# Interface swaps in a minibinder against a bacterial DUF4367 protein

The starting design was a helical minibinder of 63 residues, modelled with its second, third and fourth helices against a bacterial DUF4367 domain-containing protein. All structures and effects on binding described here were computed, not measured.

Target sequence: MKSVRLFFWGLGVGLLGIGIGTISAQAEPAPLFAPILPEIREKLPQGLQMRLPATLPERPETLYPFVKANDRGLQVYLAIDAECDRPSCSVGGASVFTQTGFASWQRKLENAEAIALPNGIQGYYLKLGEGEDADHYVIWQQDGAGYVIGTDSRNTERQELVQIAASMVSEPPIR

Starting binder: NKEEFIEFIRDVLEDNGVSEEEIEEVVEKLVKEYVDDDGEVSASVFEIVSDMDADEFISLVKQ

This is the structural model for those sequences.
């Protein structure tokens, strides 16, 4: 039974712009990321800026973030199991890479579908794997860094994933 | 699956002259991170790593 109701990635289309006051351009990521912000700041390679979405649709499932980092990048993973500490038990994530760390993703872009992101940025949509268990990704470069977000395509529609990436492009980076 | 993942990683590292001691270390770490509790590796992970060279595999396991 792999019915995962992960909708962190699944509701970009359904976000309603509530017009009361300024939705601040302030770089405050969604509250669920708050516990890992100190770790991101500590482990982020010099010269990189992490981006995370500022708002998330409300979902019945709690998502637990964890961080993996090395000298080539930093990855934030999300899991529905609080004890998950490996990519293999995660349900999605967001990553930033140095140019060297991005090389593998860079090679895949020629086979990816070009998409428009805000601020004149060209992004890419890529689906990997087969059938209902395939994963899909939005990939872009911004300010000298490579960014990738991805999740199970069964639980997140392409349009929703693209809108999450668009919000990350538009929001100021963390710090 | 796990065995295919290991064989692929080993083949790349051996072809690039990586010592057996380092190969075992890299393989152990990558298996810990990317093989699930059922011994499976997702097809998307396989496709992501399919064009990596030895330096890229080694970098994945560095802290």
């Amino acid at each position: 039974m792999k019915s995962v109701r992960l909708f962190f990635w699944g509701l970009g289309v359904g976000l309603l712009g509530i017009g009361i006051g300024t939705i601040s351009a302030q770089a405050e990521p969604a509250p669920l990321f708050a516990p890992i912000l100190p770790e991101i700041r500590e482990k982020l390679p010099q010269g990189l800026q992490m981006r995370l979405p500022a708002t998330l649709p409300e979902r019945p499932e709690t998502l637990y973030p964890f961080v993996k980092a090395n000298d080539r990048g930093l990855q934030v993973y999300l899991a529905i199991d609080a004890e998950c500490d490996r990519p293999s038990c995660s349900v999605g994530g967001a990553s930033v890479f140095t140019q060297t760390g991005f090389a593998s993703w860079q090679r895949k872009l020629e086979n990816a579908e070009a998409i428009a992101l805000p601020n004149g940025i060209q992004g890419y949509y890529l689906k990997l794997g087969e059938g209902e268990d395939a994963d899909h990704y939005v990939i872009w470069q911004q300010d000298g860094a490579g960014y990738v977000i991805g999740t199970d395509s069964r639980n997140t529609e392409r349009q929703e994933l693209v809108q999450i990436a668009a919000s990350m492009v538009s929001e100021p980076p963390i710090r | 699956n796990k065995e295919e993942f290991i064989e692929f990683i080993r083949d790349v590292l051996e072809d690039n002259g990586v010592s057996e001691e380092e190969i075992e270390e890299v393989v152990e770490k990558l298996v810990k991170e990317y093989v699930d509790d059922d011994g499976e590796v997702s097809a998307s992970v396989f496709e992501i790593v399919s064009d990596m060279d030895a330096d890229e595999f080694i970098s994945l396991v560095k802290q």

On binder helix 2, Glu33 and Tyr34 rested against target Pro87, while nearby binder Asp37 paired with target Arg86. Helix 3 set Ile48 among target Trp105, Lys108, Leu128 and Tyr137. Binder Asp51 and Glu56 formed salt bridges with target Arg107, and helix 4 ran past target Asn70 and Arg72.

## 1. Y34D, S44V and S59A

Binder Tyr34 lay against target Pro87, Ser44 met target Leu128 and hydrogen-bonded to Asp135, and Ser59 contacted target Asn70 and Arg72. Modelled together, the swaps appeared to impair binding severely. The candidate could not be placed reliably on the target, and no single swap could be blamed.

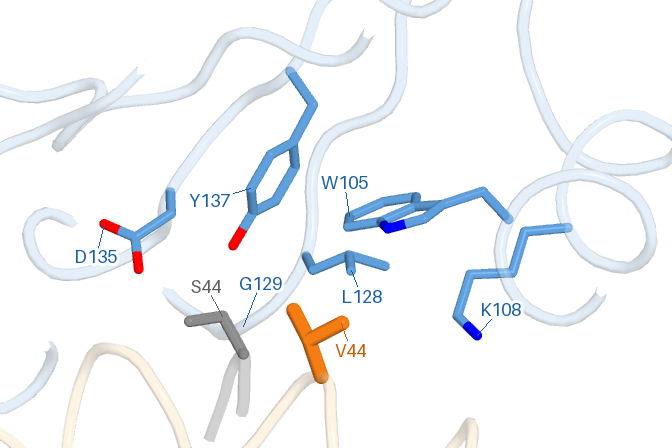
S44V overlaid on the earlier pose near target Leu128 and Asp135, with the old side chain gray, the new one orange and target residues blue. Each close-up shows one of several predicted models, with close polar atoms joined by dashes; a bond that most other predictions lack is treated as absent in the text.

## 2. E33D, D51N and L60P

Binder Glu33 contacted target Lys68, Pro87 and Ser88, Asp51 paired with target Arg107 and Lys108, and Leu60 grazed target Asn70. With these swaps, the binder was predicted to bind far less readily. No dependable complex emerged. Losing the charge at position 51 and putting proline into helix 4 were both plausible causes.

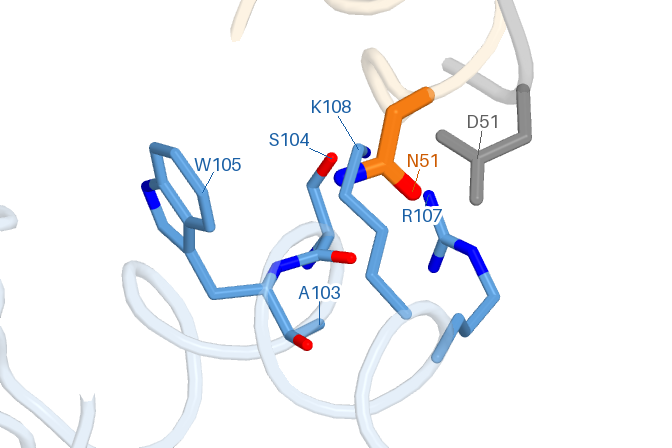
D51N overlaid on the earlier pose, beside target Ser104, Arg107 and Lys108.

## 3. D53T

Binder Asp53, in the loop before helix 4, had no persistent contact with the target. According to the model, D53T probably raised affinity, and it was carried forward. Thr53 had no lasting partner either, so the contacts did not explain the gain.

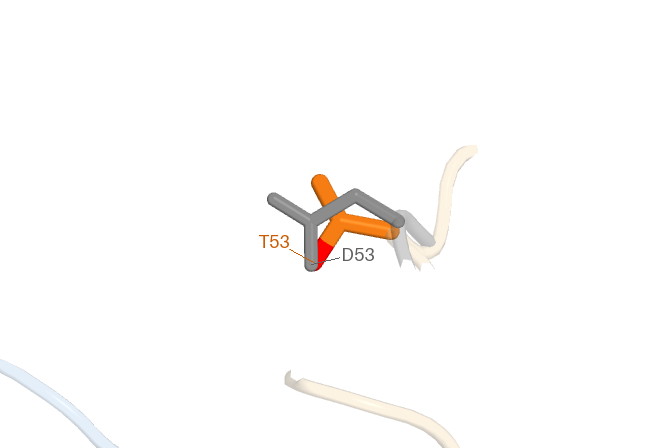
D53T, with no target residue near enough to draw.

## 4. S42R

Binder Ser42, in the loop before helix 3, brushed target Asp135. The S42R candidate's predicted engagement remained about steady, and the swap was not kept. Arg42 formed salt bridges with target Asp135 and Asp152 and a hydrogen bond to the Asp133 backbone. The cost of desolvating and ordering a long side chain may have offset these bonds.

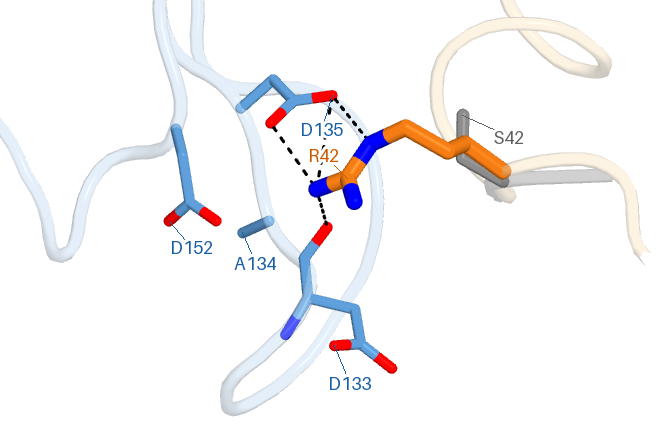
S42R beside target Asp133, Asp135 and Asp152.

## 5. E56D, L60Q and K62S

On binder helix 4, Glu56 paired with target Arg107, while Leu60 and Lys62 lightly touched the target around Asn70. In the prediction, this candidate looked like a much worse binder than the best design so far. Asp56 kept its salt bridge, but binder Asp51 lost its own to target Arg107, and binder Gln60 and Ser62 made only marginal contact. The shorter acid may have disturbed the charge network, or losing leucine may have loosened the helix.

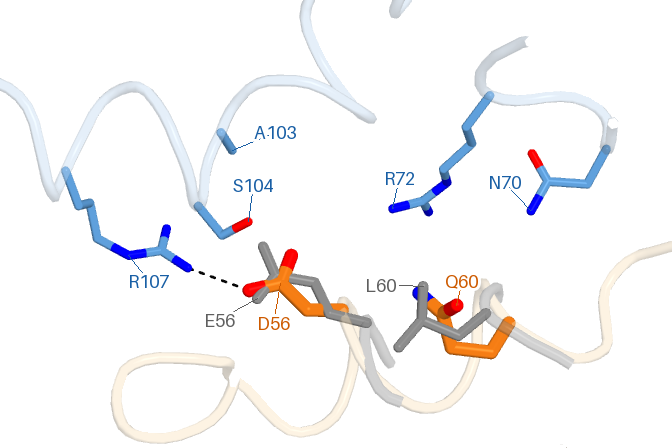
E56D and L60Q with target Asn70, Arg72 and Arg107.

## 6. A43N

Binder Ala43, at the start of helix 3, skimmed target Gly129. When modelled, A43N appeared to leave binding essentially unaffected, and alanine stayed. Asn43 only brushed target Gly129 and Glu130, probably too lightly to matter.

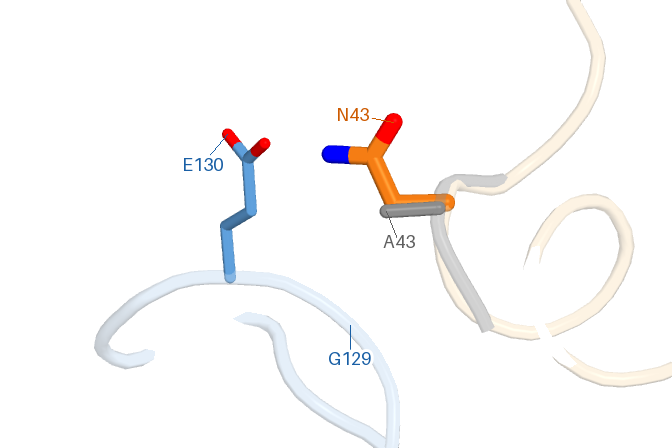
A43N next to target Gly129 and Glu130.

## 7. Y34F

Binder Tyr34 rested on target Pro87, and Y34F removed only its hydroxyl. The binder was now expected to bind far less readily, and its placement became uncertain. Ring packing did not explain this, since phenylalanine can also stack on proline. The hydroxyl may have supported the binder's fold or suited a partly polar environment.

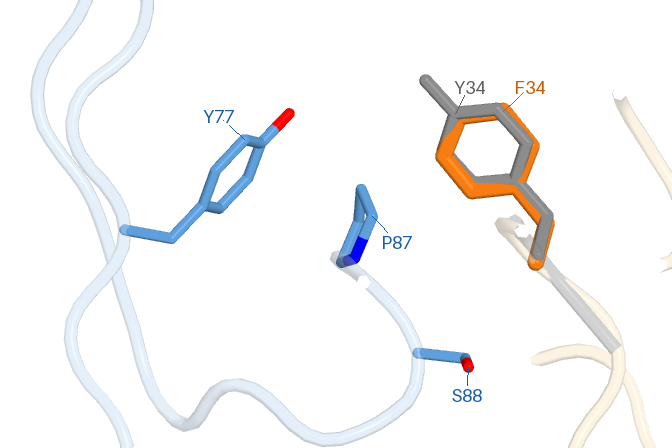
Y34F overlaid on the earlier pose, near target Tyr77, Pro87 and Ser88.

## 8. Q63M

The binder's terminal Gln63 made only glancing contact with target Ala69 and Asn70. Per the model, Q63M probably boosted affinity, and it joined D53T in the best design so far. Met63 settled against target Ala69, Asn70, Gly73 and Gln75, and binder Ser59 gained a hydrogen bond to target Asn70. A flexible, nonpolar side chain likely covered this strand surface at less cost than an amide that had to shed water.

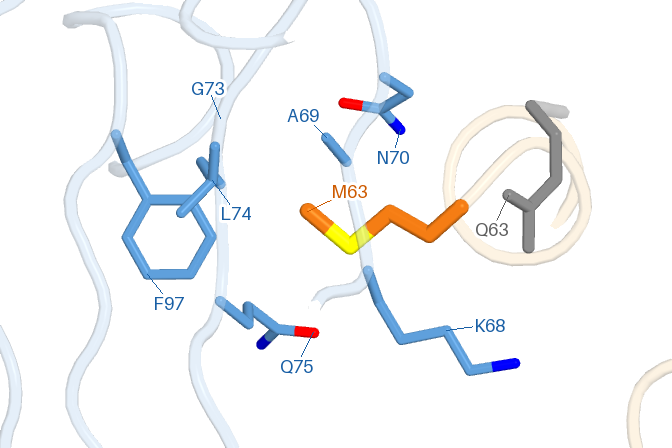
Q63M near target Ala69, Asn70, Gly73 and Gln75, with the old binder overlaid on the new pose.

## 9. D55L

Binder Asp55, on helix 4, formed a salt bridge with target Arg72. The D55L candidate's engagement likely faded sharply in the model, which found no trustworthy placement. Leucine cannot pair with arginine's charge, so the missing salt bridge was a likely cause.

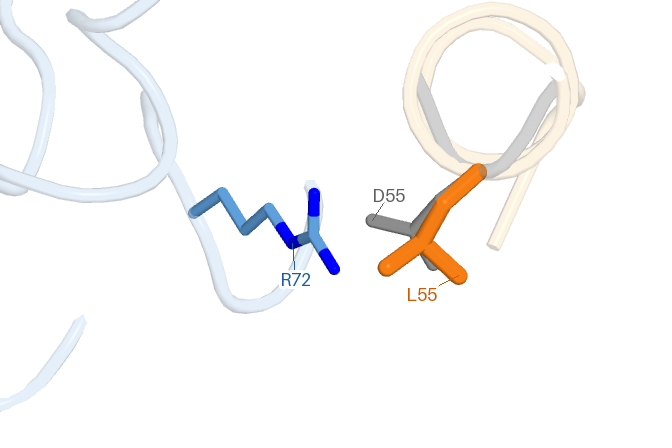
D55L overlaid on the earlier pose, beside target Arg72.

## 10. E33D

Binder Glu33 paired with target Lys68, lay against Pro87 and made backbone hydrogen bonds to Ser88. As computed, E33D looked neither better nor worse than the best design so far, and it was not adopted here. Asp33 lost the salt bridge but kept the other contacts, suggesting that they mattered more. Binder Lys29 also came close to the like-charged target Lys68.

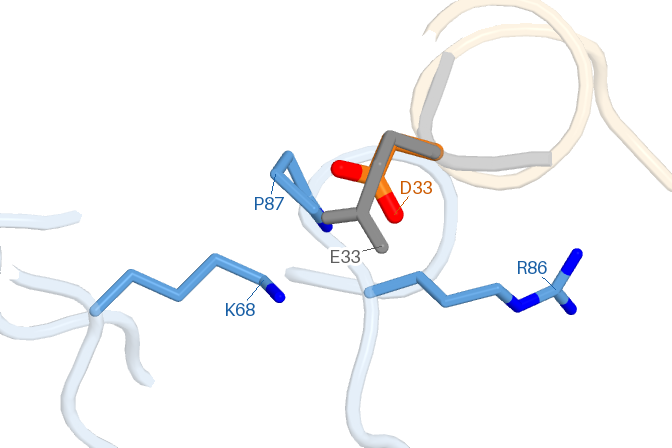
E33D with target Lys68, Arg86 and Pro87.

## 11. D36E

Binder Asp36, in the loop after helix 2, grazed target Ser88. The modelled D36E swap appeared to impair binding greatly. Glu36 held no lasting contact, and the binder shifted: Ile48 lost its packing on target Tyr137 and its backbone bond to Lys108, and binder Asp51 lost its bond to target Ser104. Aspartate may have shaped the loop that positioned helix 3.

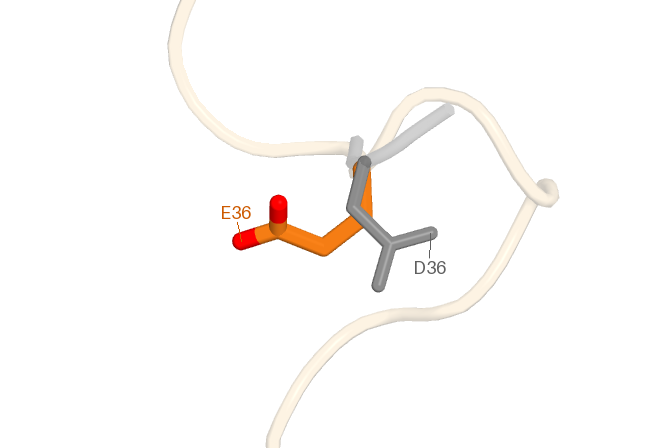
D36E with the old binder overlaid on the new pose and no target residue near enough to draw.

## 12. E33P

Binder Glu33 held target Ser88 through its backbone, besides contacting target Lys68 and Pro87. With proline there, the binder was predicted to bind much less readily, and no credible complex formed. Unlike aspartate, proline restricts the backbone and lacks an amide hydrogen, so it probably distorted this part of helix 2.

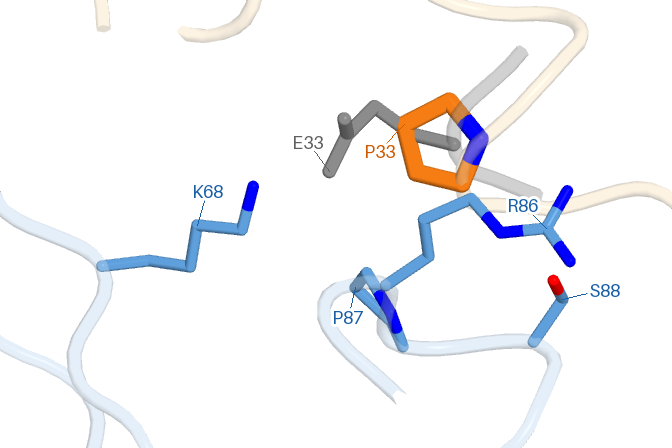
E33P overlaid on the earlier pose, near target Lys68, Pro87 and Ser88.

## 13. K32Y, E33D and K62S

Binder Lys32 made a backbone hydrogen bond to target Arg86, Glu33 contacted target Lys68, Pro87 and Ser88, and Lys62 brushed target Ala69 and Asn70. The model indicated that the swaps probably increased affinity, and all were carried forward. Tyr32 kept the backbone bond, lay against target Asp85 and Arg86, and hydrogen-bonded to Asp85. Binder Asp33 retained the glutamate's contacts, and Ser62 bonded to target Asn70. Added packing and less positive charge near a basic surface may both have helped, but their contributions were not separated.

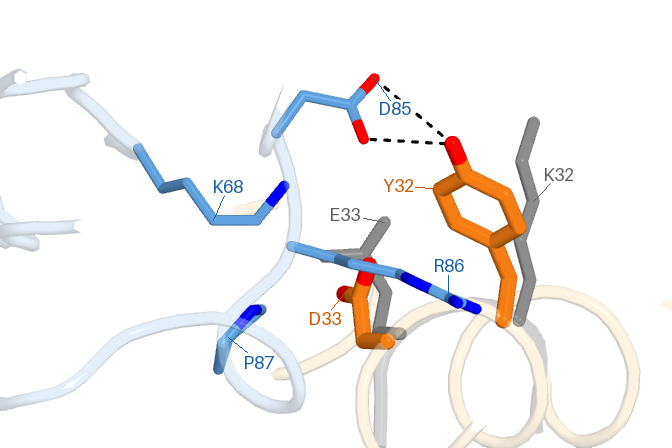
K32Y and E33D with target Lys68, Asp85, Arg86 and Pro87.

## 14. D55I

Binder Asp55 was still paired with target Arg72. The D55I candidate's predicted engagement weakened, so aspartate stayed. Ile55 scarcely reached the arginine. Together with the larger loss for leucine, this suggested that nonpolar bulk could not replace the charge pair.

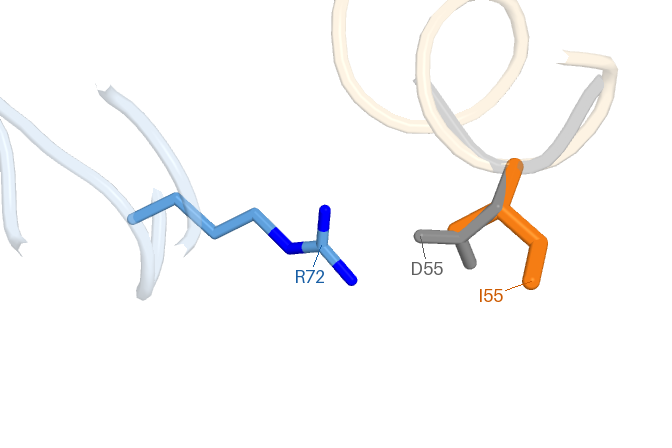
D55I beside target Arg72.

## 15. E47D

Binder Glu47, on helix 3, leaned on target Leu128 and hydrogen-bonded to the Gly129 backbone. The modelled E47D candidate looked about level with the best design so far and was set aside. Asp47 preserved both interactions, which probably explained why the shorter acid was tolerated.

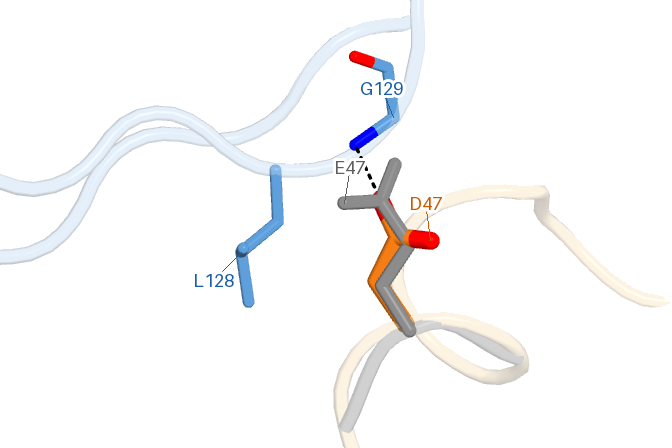
E47D with target Leu128 and Gly129.

## 16. D36S, E56K and M63N

Binder Asp36 skimmed target Ser88, Glu56 paired with target Arg107, and Met63 covered the target patch around Ala69 and Gln75. In the model, the combination appeared to impair binding heavily. Ser36 still touched lightly, but Asn63 lost the methionine's packing, and neither binder Lys56 nor Asp51 formed a salt bridge with target Arg107. Charge reversal and lost packing were both plausible causes.

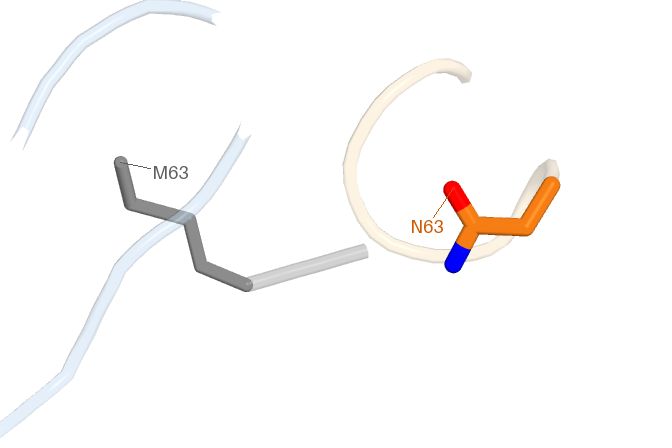
M63N with the old binder overlaid on the new pose and no target residue near enough to draw.

## 17. A43S, S44A and V45H

On binder helix 3, Ala43 grazed target Gly129, Ser44 contacted target Leu128 and Asp135, and Val45 had no regular partner. With these swaps, the binder was predicted to bind more readily, and all were kept. Ser43 pressed against target Gly129 and made hydrogen bonds involving backbone atoms with Glu130 and Asp133. Binder Ala44 kept its packing without the hydrogen bond to target Asp135, and binder His45 reached target Pro87. Binder Ile48 no longer packed against target Lys108 or Leu128, but a closer fit at the start of the helix may have outweighed this. No swap could be credited alone.

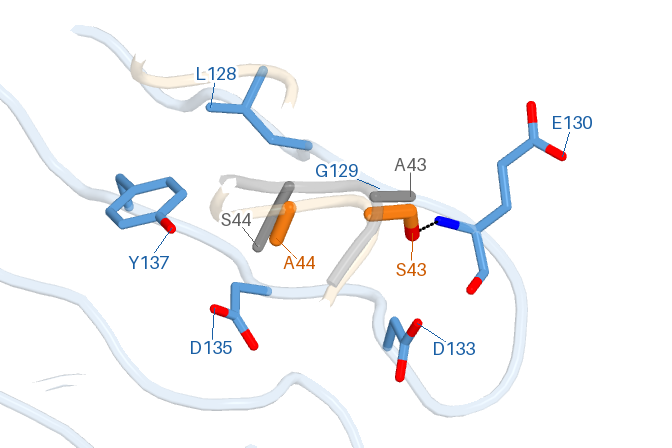
A43S and S44A with target Leu128, Gly129, Glu130, Asp133 and Asp135.

## Final design and what the target favors

Candidate 17 was the best overall, with a confidently modelled interface and far better predicted binding than the start. It carried K32Y, E33D, A43S, S44A, V45H, D53T, K62S and Q63M.

Final binder: NKEEFIEFIRDVLEDNGVSEEEIEEVVEKLVYDYVDDDGEVSSAHFEIVSDMTADEFISLVSM

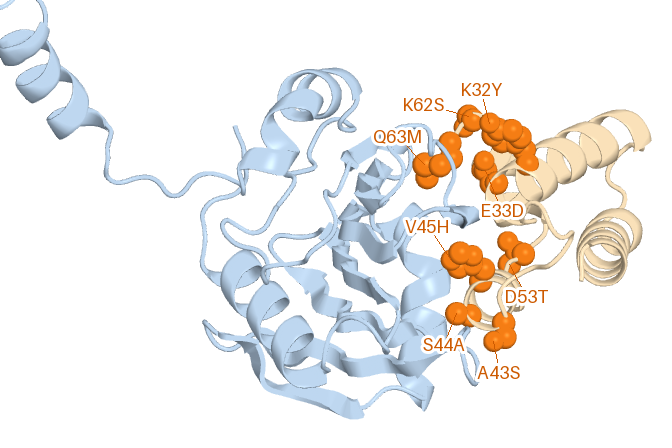
The final complex, with the target pale blue, the binder pale orange and side chains that differ from the start as orange spheres.

The predictions favored acids facing the target's basic residues: binder Asp55 at target Arg72, and binder Asp51 and Glu56 around target Arg107. Of these, only Asp55 was tested alone. Binder Asp37 at target Arg86, and the nonpolar binder Ile48 against target Trp105 and Tyr137, also carried the modelled interface but were never varied.

Around target Pro87, the predictions favored tyrosine at binder position 34 and either acid at 33, with its backbone bonds intact. Elsewhere they preferred methionine to glutamine at 63, where it covered the target's strands, and threonine at 53 for no evident reason. Aromatic side chains at 32 and 45 and small ones at 43, 44 and 62 were favored only as parts of combinations.

The predictions argued against proline at binder position 33, phenylalanine at 34, glutamate at 36, nonpolar residues at 55 and, less certainly, lysine at 56. Extra salt bridges from position 42 brought no predicted benefit, so the favored route was to preserve the acidic face and backbone shape while adding close packing at the edges.